# Reading a nanobody interface with a DUF6980 protein, edit by edit

The target is a DUF6980 domain-containing protein from Alphaproteobacteria, and the sequence may cover only one domain. Its binding site spans helices and neighbouring loops, mixing hydrophobic and charged side chains.

Target sequence: MIESTLRDDFPDLFRFIDRGECGLGYSARFREFHLAIEPGSSAVQGLTFCPFSGKPLPSSLRNVFFDALEAMGLINGLADVDKAPAEFQSELWWLSRGLPA

Starting nanobody (VHH): QVQLVESGGRLVQTGGSLRLSCAASGDTFSILINGWFRQAPGKEREFVAAIDVASGSTYYADSVAGRFTISRDNAKNTVALQMNSLKPEDTAIYYCAALVRISPSRSLRYWGQGTQVTVSS

Structure prediction before any mutation:
């Protein structure tokens, strides 16, 4: 599974993400590593390198995700995410397409 | 790059049927979603229908649901829009669209030139 490969490649990063004690996170839907900007806010800063190993992280698919929603008539960004097909509610939408990093 | 060429637009009477076709050429293996949009005079371009190339799932605007059917022939790289029970409000230029993955993190939407559909009362 691709997530287990990411966990093997970035073990320190996922240790902190799993603890939930800092602002580090991973969105499986977007294949995106991020840092929360403010407590109580949904705002995040995308990460391009692991802060522990210095290795590059896979590119975020956030823009492709919203482009796909728009291509299906869902043009209101975050407000339309709940209306997206079931596979778009998880990593399935990009795993099922065989999208290598 | 992907090029899209629509065909099949013409004048039809209310209640009639029409089939639009769109041929895709170029880097067609990177197409994620094909769709149809339309633009009536004085209005903004609006979504009509889409088909997800990987899953085959289809999506329709409420105004056309049950009357229009989108389909794709993967071998020919063509997408079609079957339009039944046409109404004067369906009069518009219809545009074929393709969302194409251009890099690991980026996509781009390509448009055809459009084909005119006119529904007379």
């Amino acid at each position: 599974m691709i997530e287990s490969t990411l966990r093997d490649d970035f073990p320190d990063l996922f240790r902190f993400i799993d603890r939930g004690e800092c602002g580090l996170g991973y969105s499986a839907r977007f294949r995106e590593f991020h840092l929360a900007i403010e407590p109580g806010s949904s705002a995040v800063q995308g990460l391009t390198f692991c802060p522990f190993s210095g290795k590059p992280l896979p590119s975020s698919l956030r823009n492709v995700f919203f482009d796909a929603l728009e291509a299906m008539g869902l043009i209101n960004g975050l407000a339309d995410v709940d209306k997206a097909p079931a596979e778009f509610q998880s990593e399935l939408w990009w795993l099922s397409r065989g999208l290598p990093a | 790059q992907v090029q899209l060429v629509e065909s099949g637009g013409r004048l039809v009477q209310t209640g009639g049927s029409l089939r639009l076709s769109c041929a895709a050429s170029g880097d067609t293996f990177s197409i994620l979603i094909n769709g149809w949009f339309r633009q009536a005079p004085g209005k903004e371009r609006e979504f009509v229908a889409a088909i997800d190339v990987a899953s085959g799932s289809t999506y329709y605007a409420d105004s056309v649901a049950g009357r229009f059917t989108i389909s794709r022939d993967n071998a020919k790289n063509t997408v079609a829009l079957q339009m039944n029970s046409l109404k004067p409000e369906d009069t518009a230029i219809y545009y074929c669209a393709a969302l194409v993955r251009i890099s690991p993190s980026r996509s781009l939407r390509y448009w055809g030139q459009g084909t005119q559909v006119t529904v007379s009362s």

All structures and binding outcomes here are computed, and none is measured. Numbering is sequential along each chain and follows no antibody scheme. Edits are always in the binder, and each step is compared with the template, meaning the best design so far.

## Step 1: S105L/R109N

With S105L/R109N in CDR3, predicted affinity falls sharply. In the template, S105 only skims the target around S59 to V64, while R109 forms a salt bridge with target E70. Asparagine cannot replace that charge pair, but the variant has no reliable docked model, and either edit could be responsible.

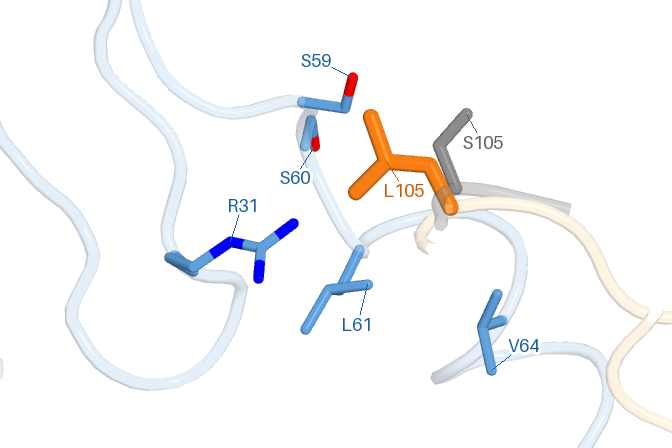
S105L overlaid on the template's pose near target S59, S60, L61 and V64, with the old side chain gray, the new one orange and target residues blue. Only one of the repeated predictions is pictured each time, with dashes for its possible hydrogen bonds; the text counts only contacts that most of the models share.

## Step 2: L32P/Y59I

L32P/Y59I makes predicted binding much weaker. CDR1's L32 is marginal to the interface, whereas CDR2's Y59 rests against target M72 and P85. Proline may distort its loop, and isoleucine lacks the ring's reach. With the binding geometry unresolved, both remain guesses.

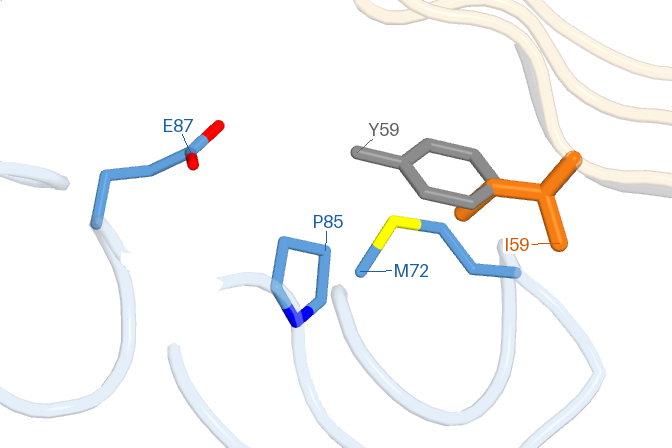
Y59I overlaid on the template's pose near target M72, P85 and E87.

## Step 3: I33L

I33L comes out far behind in the prediction. Both side chains at this CDR1 position meet target A68, A71 and M72, yet binder A50 loses target M72 and binder A54 loses target R97. Leucine branches farther from the backbone, so its shape may disturb the seating of CDR2.

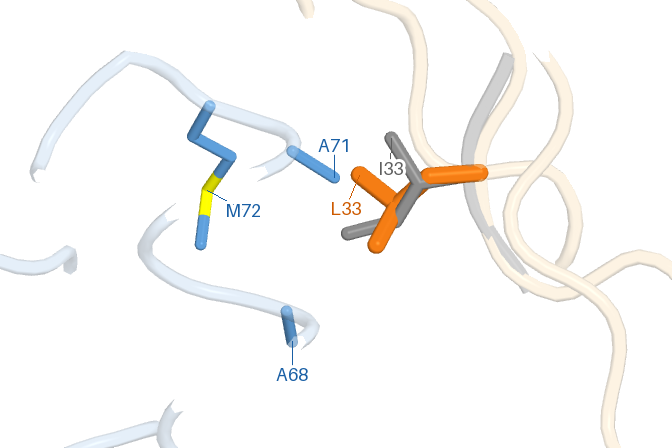
I33L beside target A68, A71 and M72.

## Step 4: L32T/D52H

Predicted affinity is far lower with L32T/D52H. CDR2's D52 makes a salt bridge with target R97, though it also lies near the like-charged target E87. Histidine removes the negative charge and adds bulk, while threonine makes peripheral position 32 more polar. No dependable complex emerges to tell these effects apart.

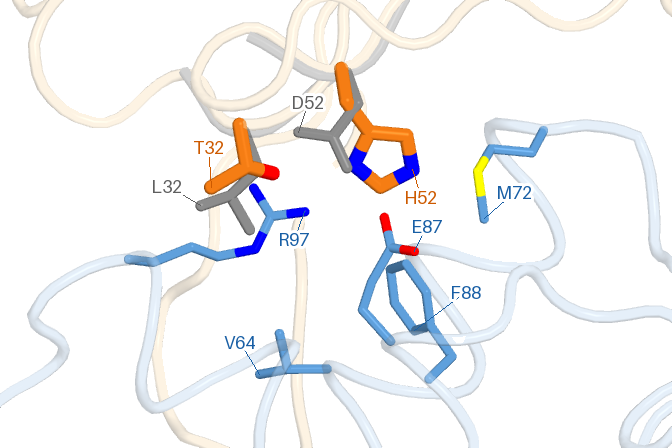
D52H and L32T overlaid on the template's pose near target V64, M72, E87 and R97.

## Step 5: I33R/R101S

I33R/R101S brings a steep drop in predicted affinity, and the docking is uncertain. Arginine puts a charge where I33 meets a hydrophobic patch, a plausible mismatch. In CDR3, serine also removes the long R101 side chain, which touches target L99 and hydrogen bonds to the backbone of target P100.

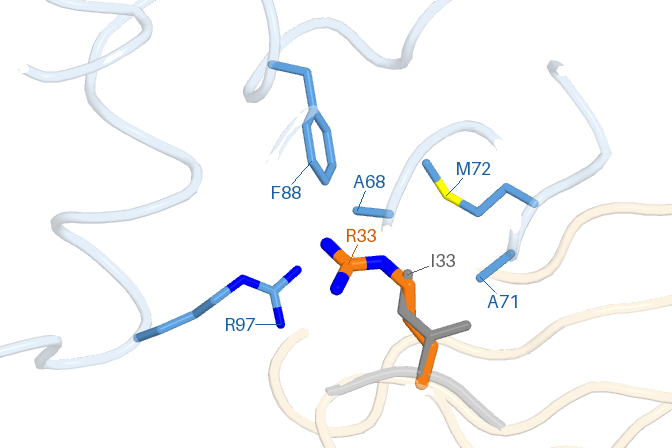
I33R overlaid on the template's pose near target A68, A71 and M72.

## Step 6: I33V/P104T

For I33V/P104T, predicted binding is much weaker. Valine shortens the side chain facing target A68, A71 and M72. Threonine replaces a CDR3 proline that touches target A101 and may stiffen the loop. The variant's placement is too uncertain to show which matters.

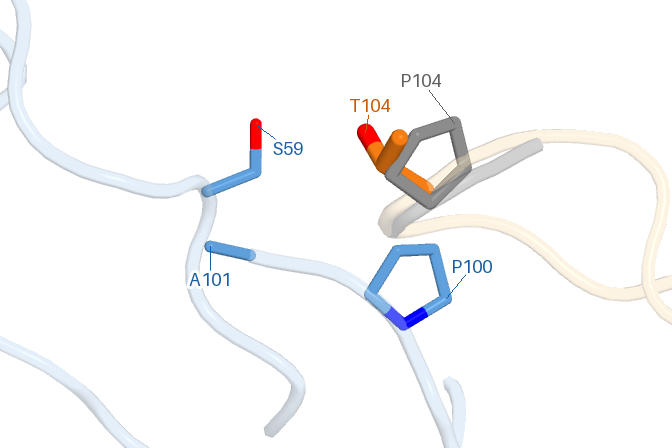
P104T near target S59, P100 and A101.

## Step 7: I33V

With I33V alone, predicted affinity falls. Valine keeps target A71 but no longer reaches A68 or M72, and binder S107 slips away from target V64. Taken with I33L, this suggests that the patch suits both the length and the branching of isoleucine.

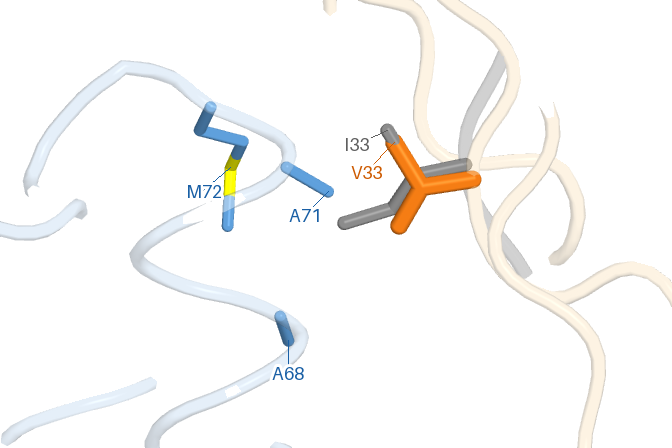
I33V beside target A68, A71 and M72.

## Step 8: A54E/R109K

A54E/R109K comes out behind in the prediction. In CDR2, glutamate lies against target R97 as alanine does, without gaining a salt bridge. Lysine preserves the bridge to target E70. The contacts are essentially unchanged and do not explain the loss.

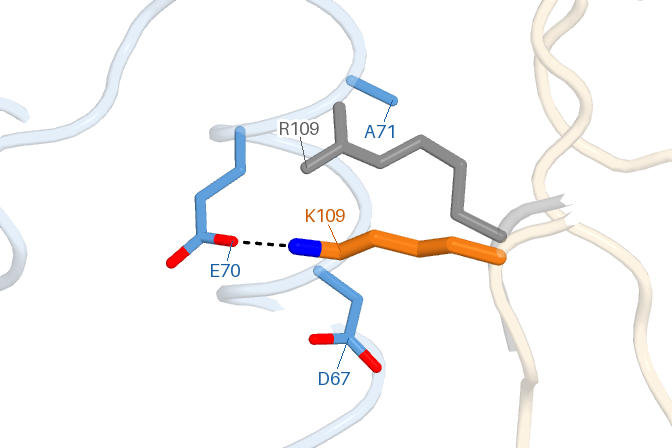
R109K near target D67, E70 and A71.

## Step 9: R106T/S107L

Predicted affinity falls a long way with R106T/S107L in CDR3. R106 only brushes target V64, but S107 sits against it and hydrogen bonds to target D67. Leucine is bulkier and has no hydroxyl for that bond. This makes it the likelier culprit, although the edits are paired and no trustworthy pose results.

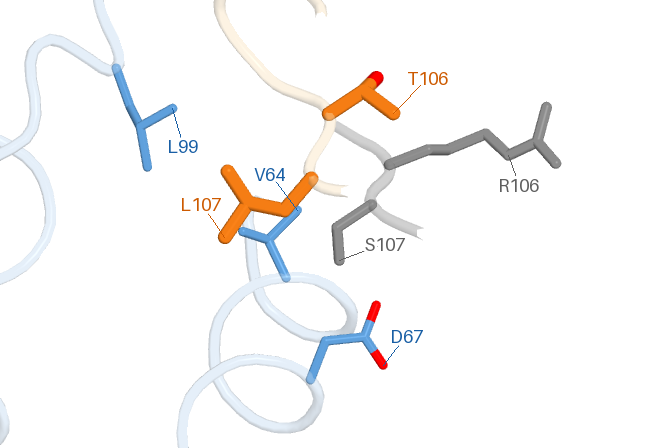
S107L and R106T near target V64, D67 and L99.

## Step 10: L99Q/R109K

L99Q/R109K gives much lower predicted affinity. Binder L99, in CDR3, covers target D67, A68 and A71, and a polar amide probably suits those alanines poorly. Lysine can still pair with target E70, as step 8 shows, but this variant finds no convincing orientation and neither edit is isolated.

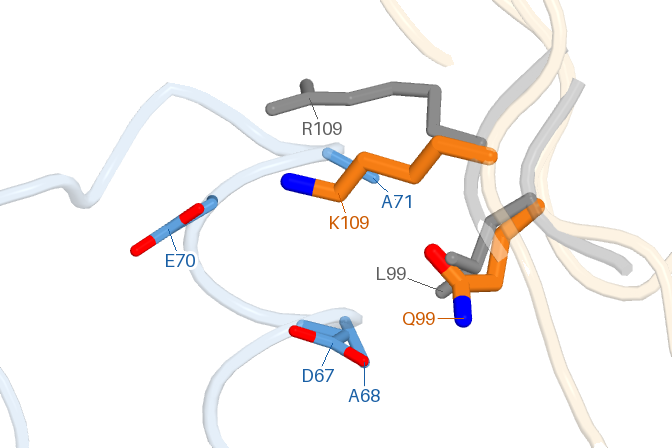
L99Q and R109K overlaid on the template's pose near target D67, A68, E70 and A71.

## Step 11: D52S

D52S leaves predicted affinity about the same. Serine gives up the salt bridge with target R97 but hydrogen bonds to both R97 and E87, and binder S55 gains a bond to target E87. Lost attraction and relieved repulsion may roughly cancel. The template keeps D52.

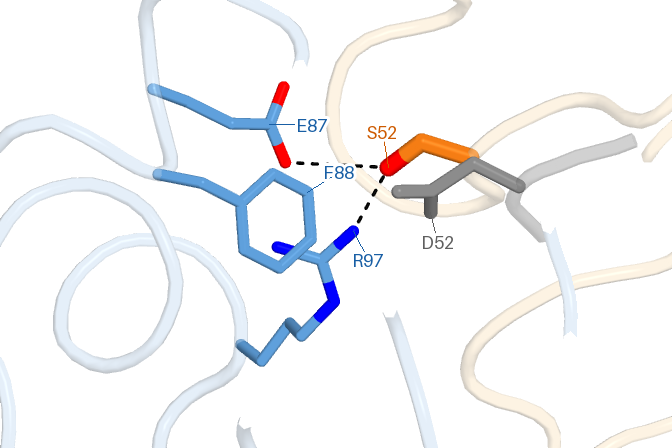
D52S beside target E87, F88 and R97.

## Step 12: S107Y

Predicted binding is far weaker with S107Y, and the complex cannot be modelled with confidence. Serine fits against target V64 while bonding to target D67. Tyrosine also has a hydroxyl, but carries it beyond a large ring, so the likely problem is lack of room.

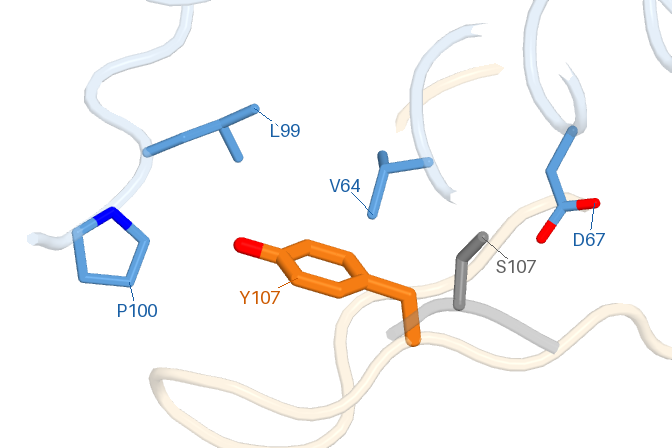
S107Y near target V64, D67, L99 and P100.

## Step 13: R101L

With R101L, predicted affinity rises. Arginine has a backbone hydrogen bond to target P100, but sits close to the positively charged target R31. Leucine trades both for nonpolar contact with target V64 and P100, and binder P104 now meets target P100 too. Hydrophobic packing appears worth more here than the lost bond. This variant becomes the template.

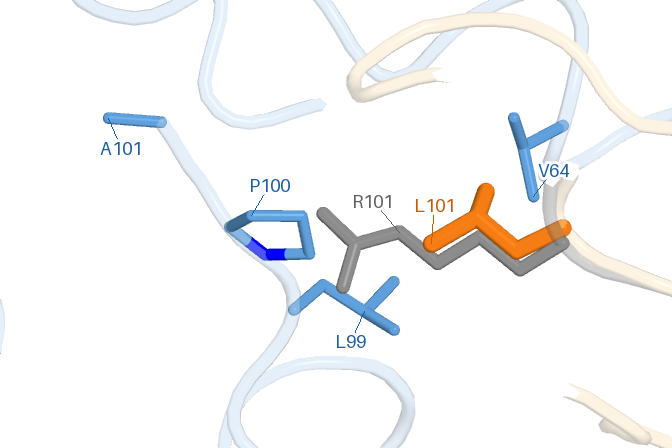
R101L near target V64, L99, P100 and A101.

## Step 14: L101W/R106K

L101W/R106K comes out ahead in the prediction. Tryptophan retains leucine's contacts with target V64 and P100, and extends to target L61, W93, W94, R97 and L99. Lysine, like the arginine before it, only grazes target V64. Binder L32 also gains contact with target R97, and binder S55 bonds to target E87.

The broad indole ring filling a largely hydrophobic pocket is the natural explanation, though the pairing prevents firm credit. Both edits carry forward.

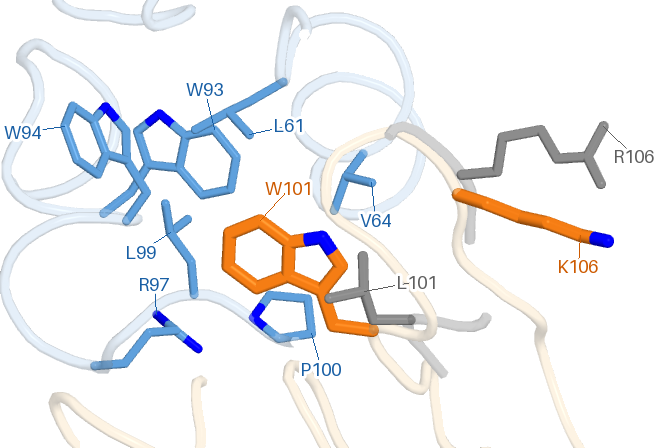
L101W and R106K with target L61, V64, W93, W94, R97, L99 and P100.

## Step 15: L99F/P104V

Predicted affinity drops heavily with L99F/P104V. Phenylalanine meets the same target D67, A68 and A71 as leucine, and position 104 is peripheral before and after. Binder R109 regains a salt bridge with target E70, but CDR2 loses the A54 contact with target R97 and the S55 and S57 bonds to target E87. Extra bulk or an altered CDR3 shape may tilt the binder.

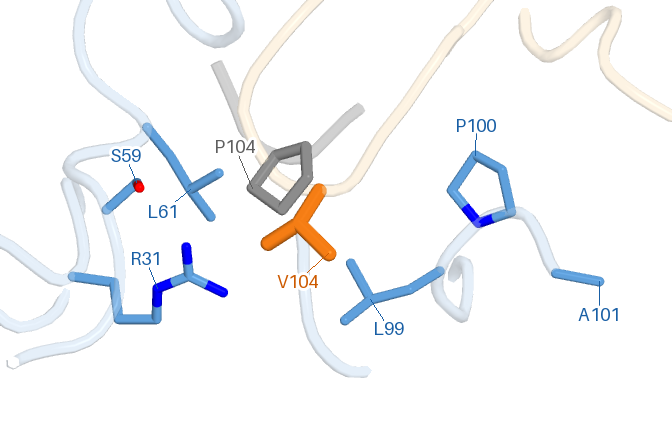
P104V near target R31, L61, P100 and A101.

## Step 16: D52N/Y59R

D52N/Y59R makes predicted binding stronger. Asparagine gives up the salt bridge with target R97 and replaces repulsion from target E87 with a hydrogen bond. Y59 in this template touches target M72 and L74. Arginine keeps the L74 contact and hydrogen bonds to the M72 backbone, while binder L32 loses target R97.

Neutralizing position 52 with serine made little difference earlier, which hints at a role for R59, but neither edit is tested alone. Both enter the template.

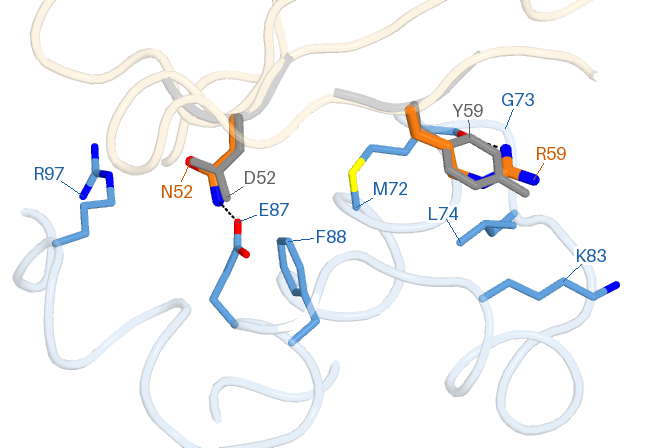
Y59R and D52N near target M72, L74, E87 and R97.

## Step 17: F29E/A54D

Predicted affinity is essentially unchanged by F29E/A54D. CDR1's position 29 remains at the fringe of target R97. D54 keeps alanine's contact with that arginine and adds a hydrogen bond to target S96, and binder L32 returns to target R97. The cost of taking these acids out of water may offset the gains. Neither edit is kept.

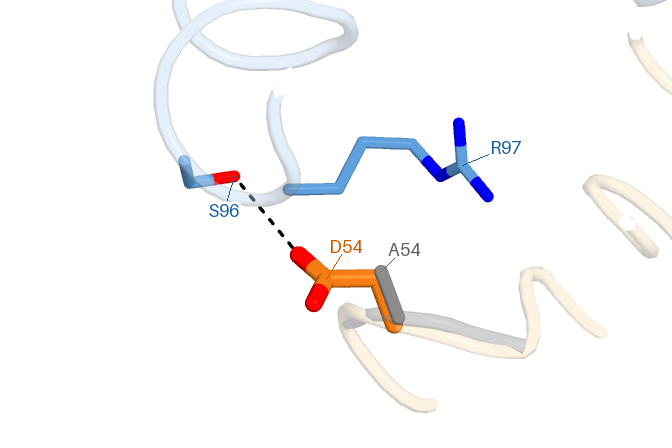
A54D beside target S96 and R97.

## Step 18: K106V/R109N

K106V/R109N lands far behind in the prediction. Position 106 stays marginal to target V64. R109, only loosely near target E70 and A71 in this template, gives way to an asparagine with no persistent contact, and binder W101 loses target W94.

These modest contact changes hardly explain so large a loss. Removing two positive charges near the target's acidic D67 and E70 may contribute, as may a shift in the loop.

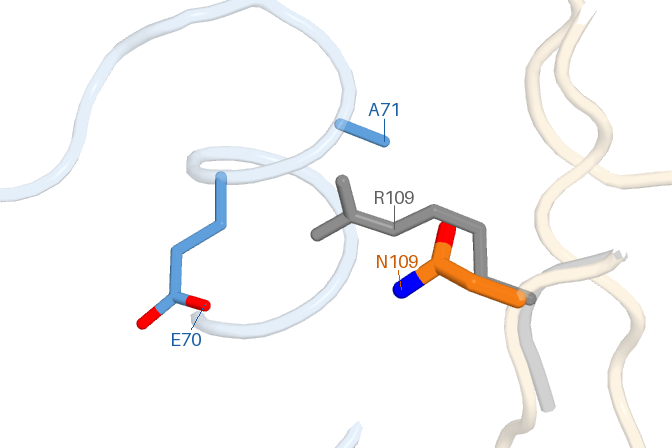
R109N near target E70 and A71.

## Step 19: W101R

With W101R, predicted binding is weaker. Arginine holds on to target L99 and P100 but loses target V64, W93, W94 and R97, and renewed contact between binder L32 and target R97 does not compensate. This single edit supports the view that the pocket prefers a broad hydrophobic side chain to a charged one.

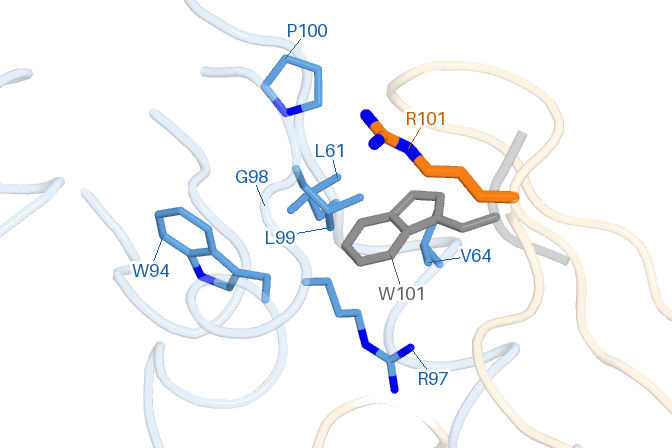
W101R near target V64, W94, R97, L99 and P100.

## What this target wants

The best design is the template from step 16, carrying D52N/Y59R/R101W/R106K relative to the start. Its predicted affinity is far higher than the starting nanobody's, and its interface is modelled with confidence.

Final sequence: QVQLVESGGRLVQTGGSLRLSCAASGDTFSILINGWFRQAPGKEREFVAAINVASGSTRYADSVAGRFTISRDNAKNTVALQMNSLKPEDTAIYYCAALVWISPSKSLRYWGQGTQVTVSS

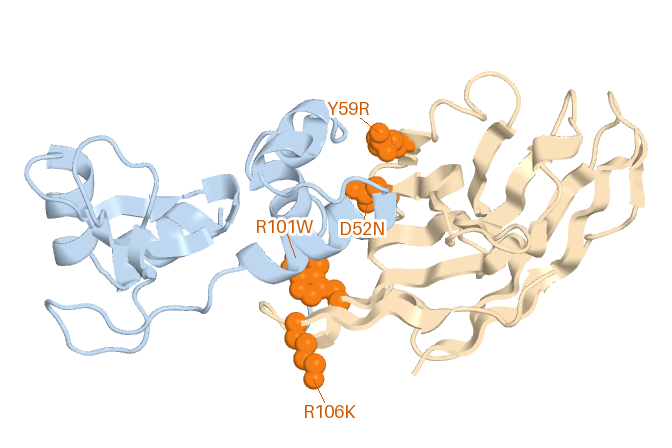
The final complex, with the target pale blue, the binder pale orange and side chains that differ from the start as orange spheres.

The predictions favor two hydrophobic anchors. One is a large aromatic at binder position 101, set among target V64, W93, W94, L99 and P100. The other covers target A68, A71 and M72 with binder I33 and L99, supported by framework F47 and CDR2's A50. Fit looks strict there, since even leucine or valine at 33 lowers predicted affinity.

Around these anchors, the predictions favor neutral hydrogen bonders facing target E87 (binder N52, S55 and S57), arginine at binder 59 to reach the backbone of target M72, and a small serine at binder 107 for target D67.

They argue against bulk at binder 107 and a return to arginine at 101. On the weaker evidence of paired edits, they also discourage replacing binder L99 or P104, adding an acid at 54 in expectation of a gain, or removing the positive charges at 106 and 109.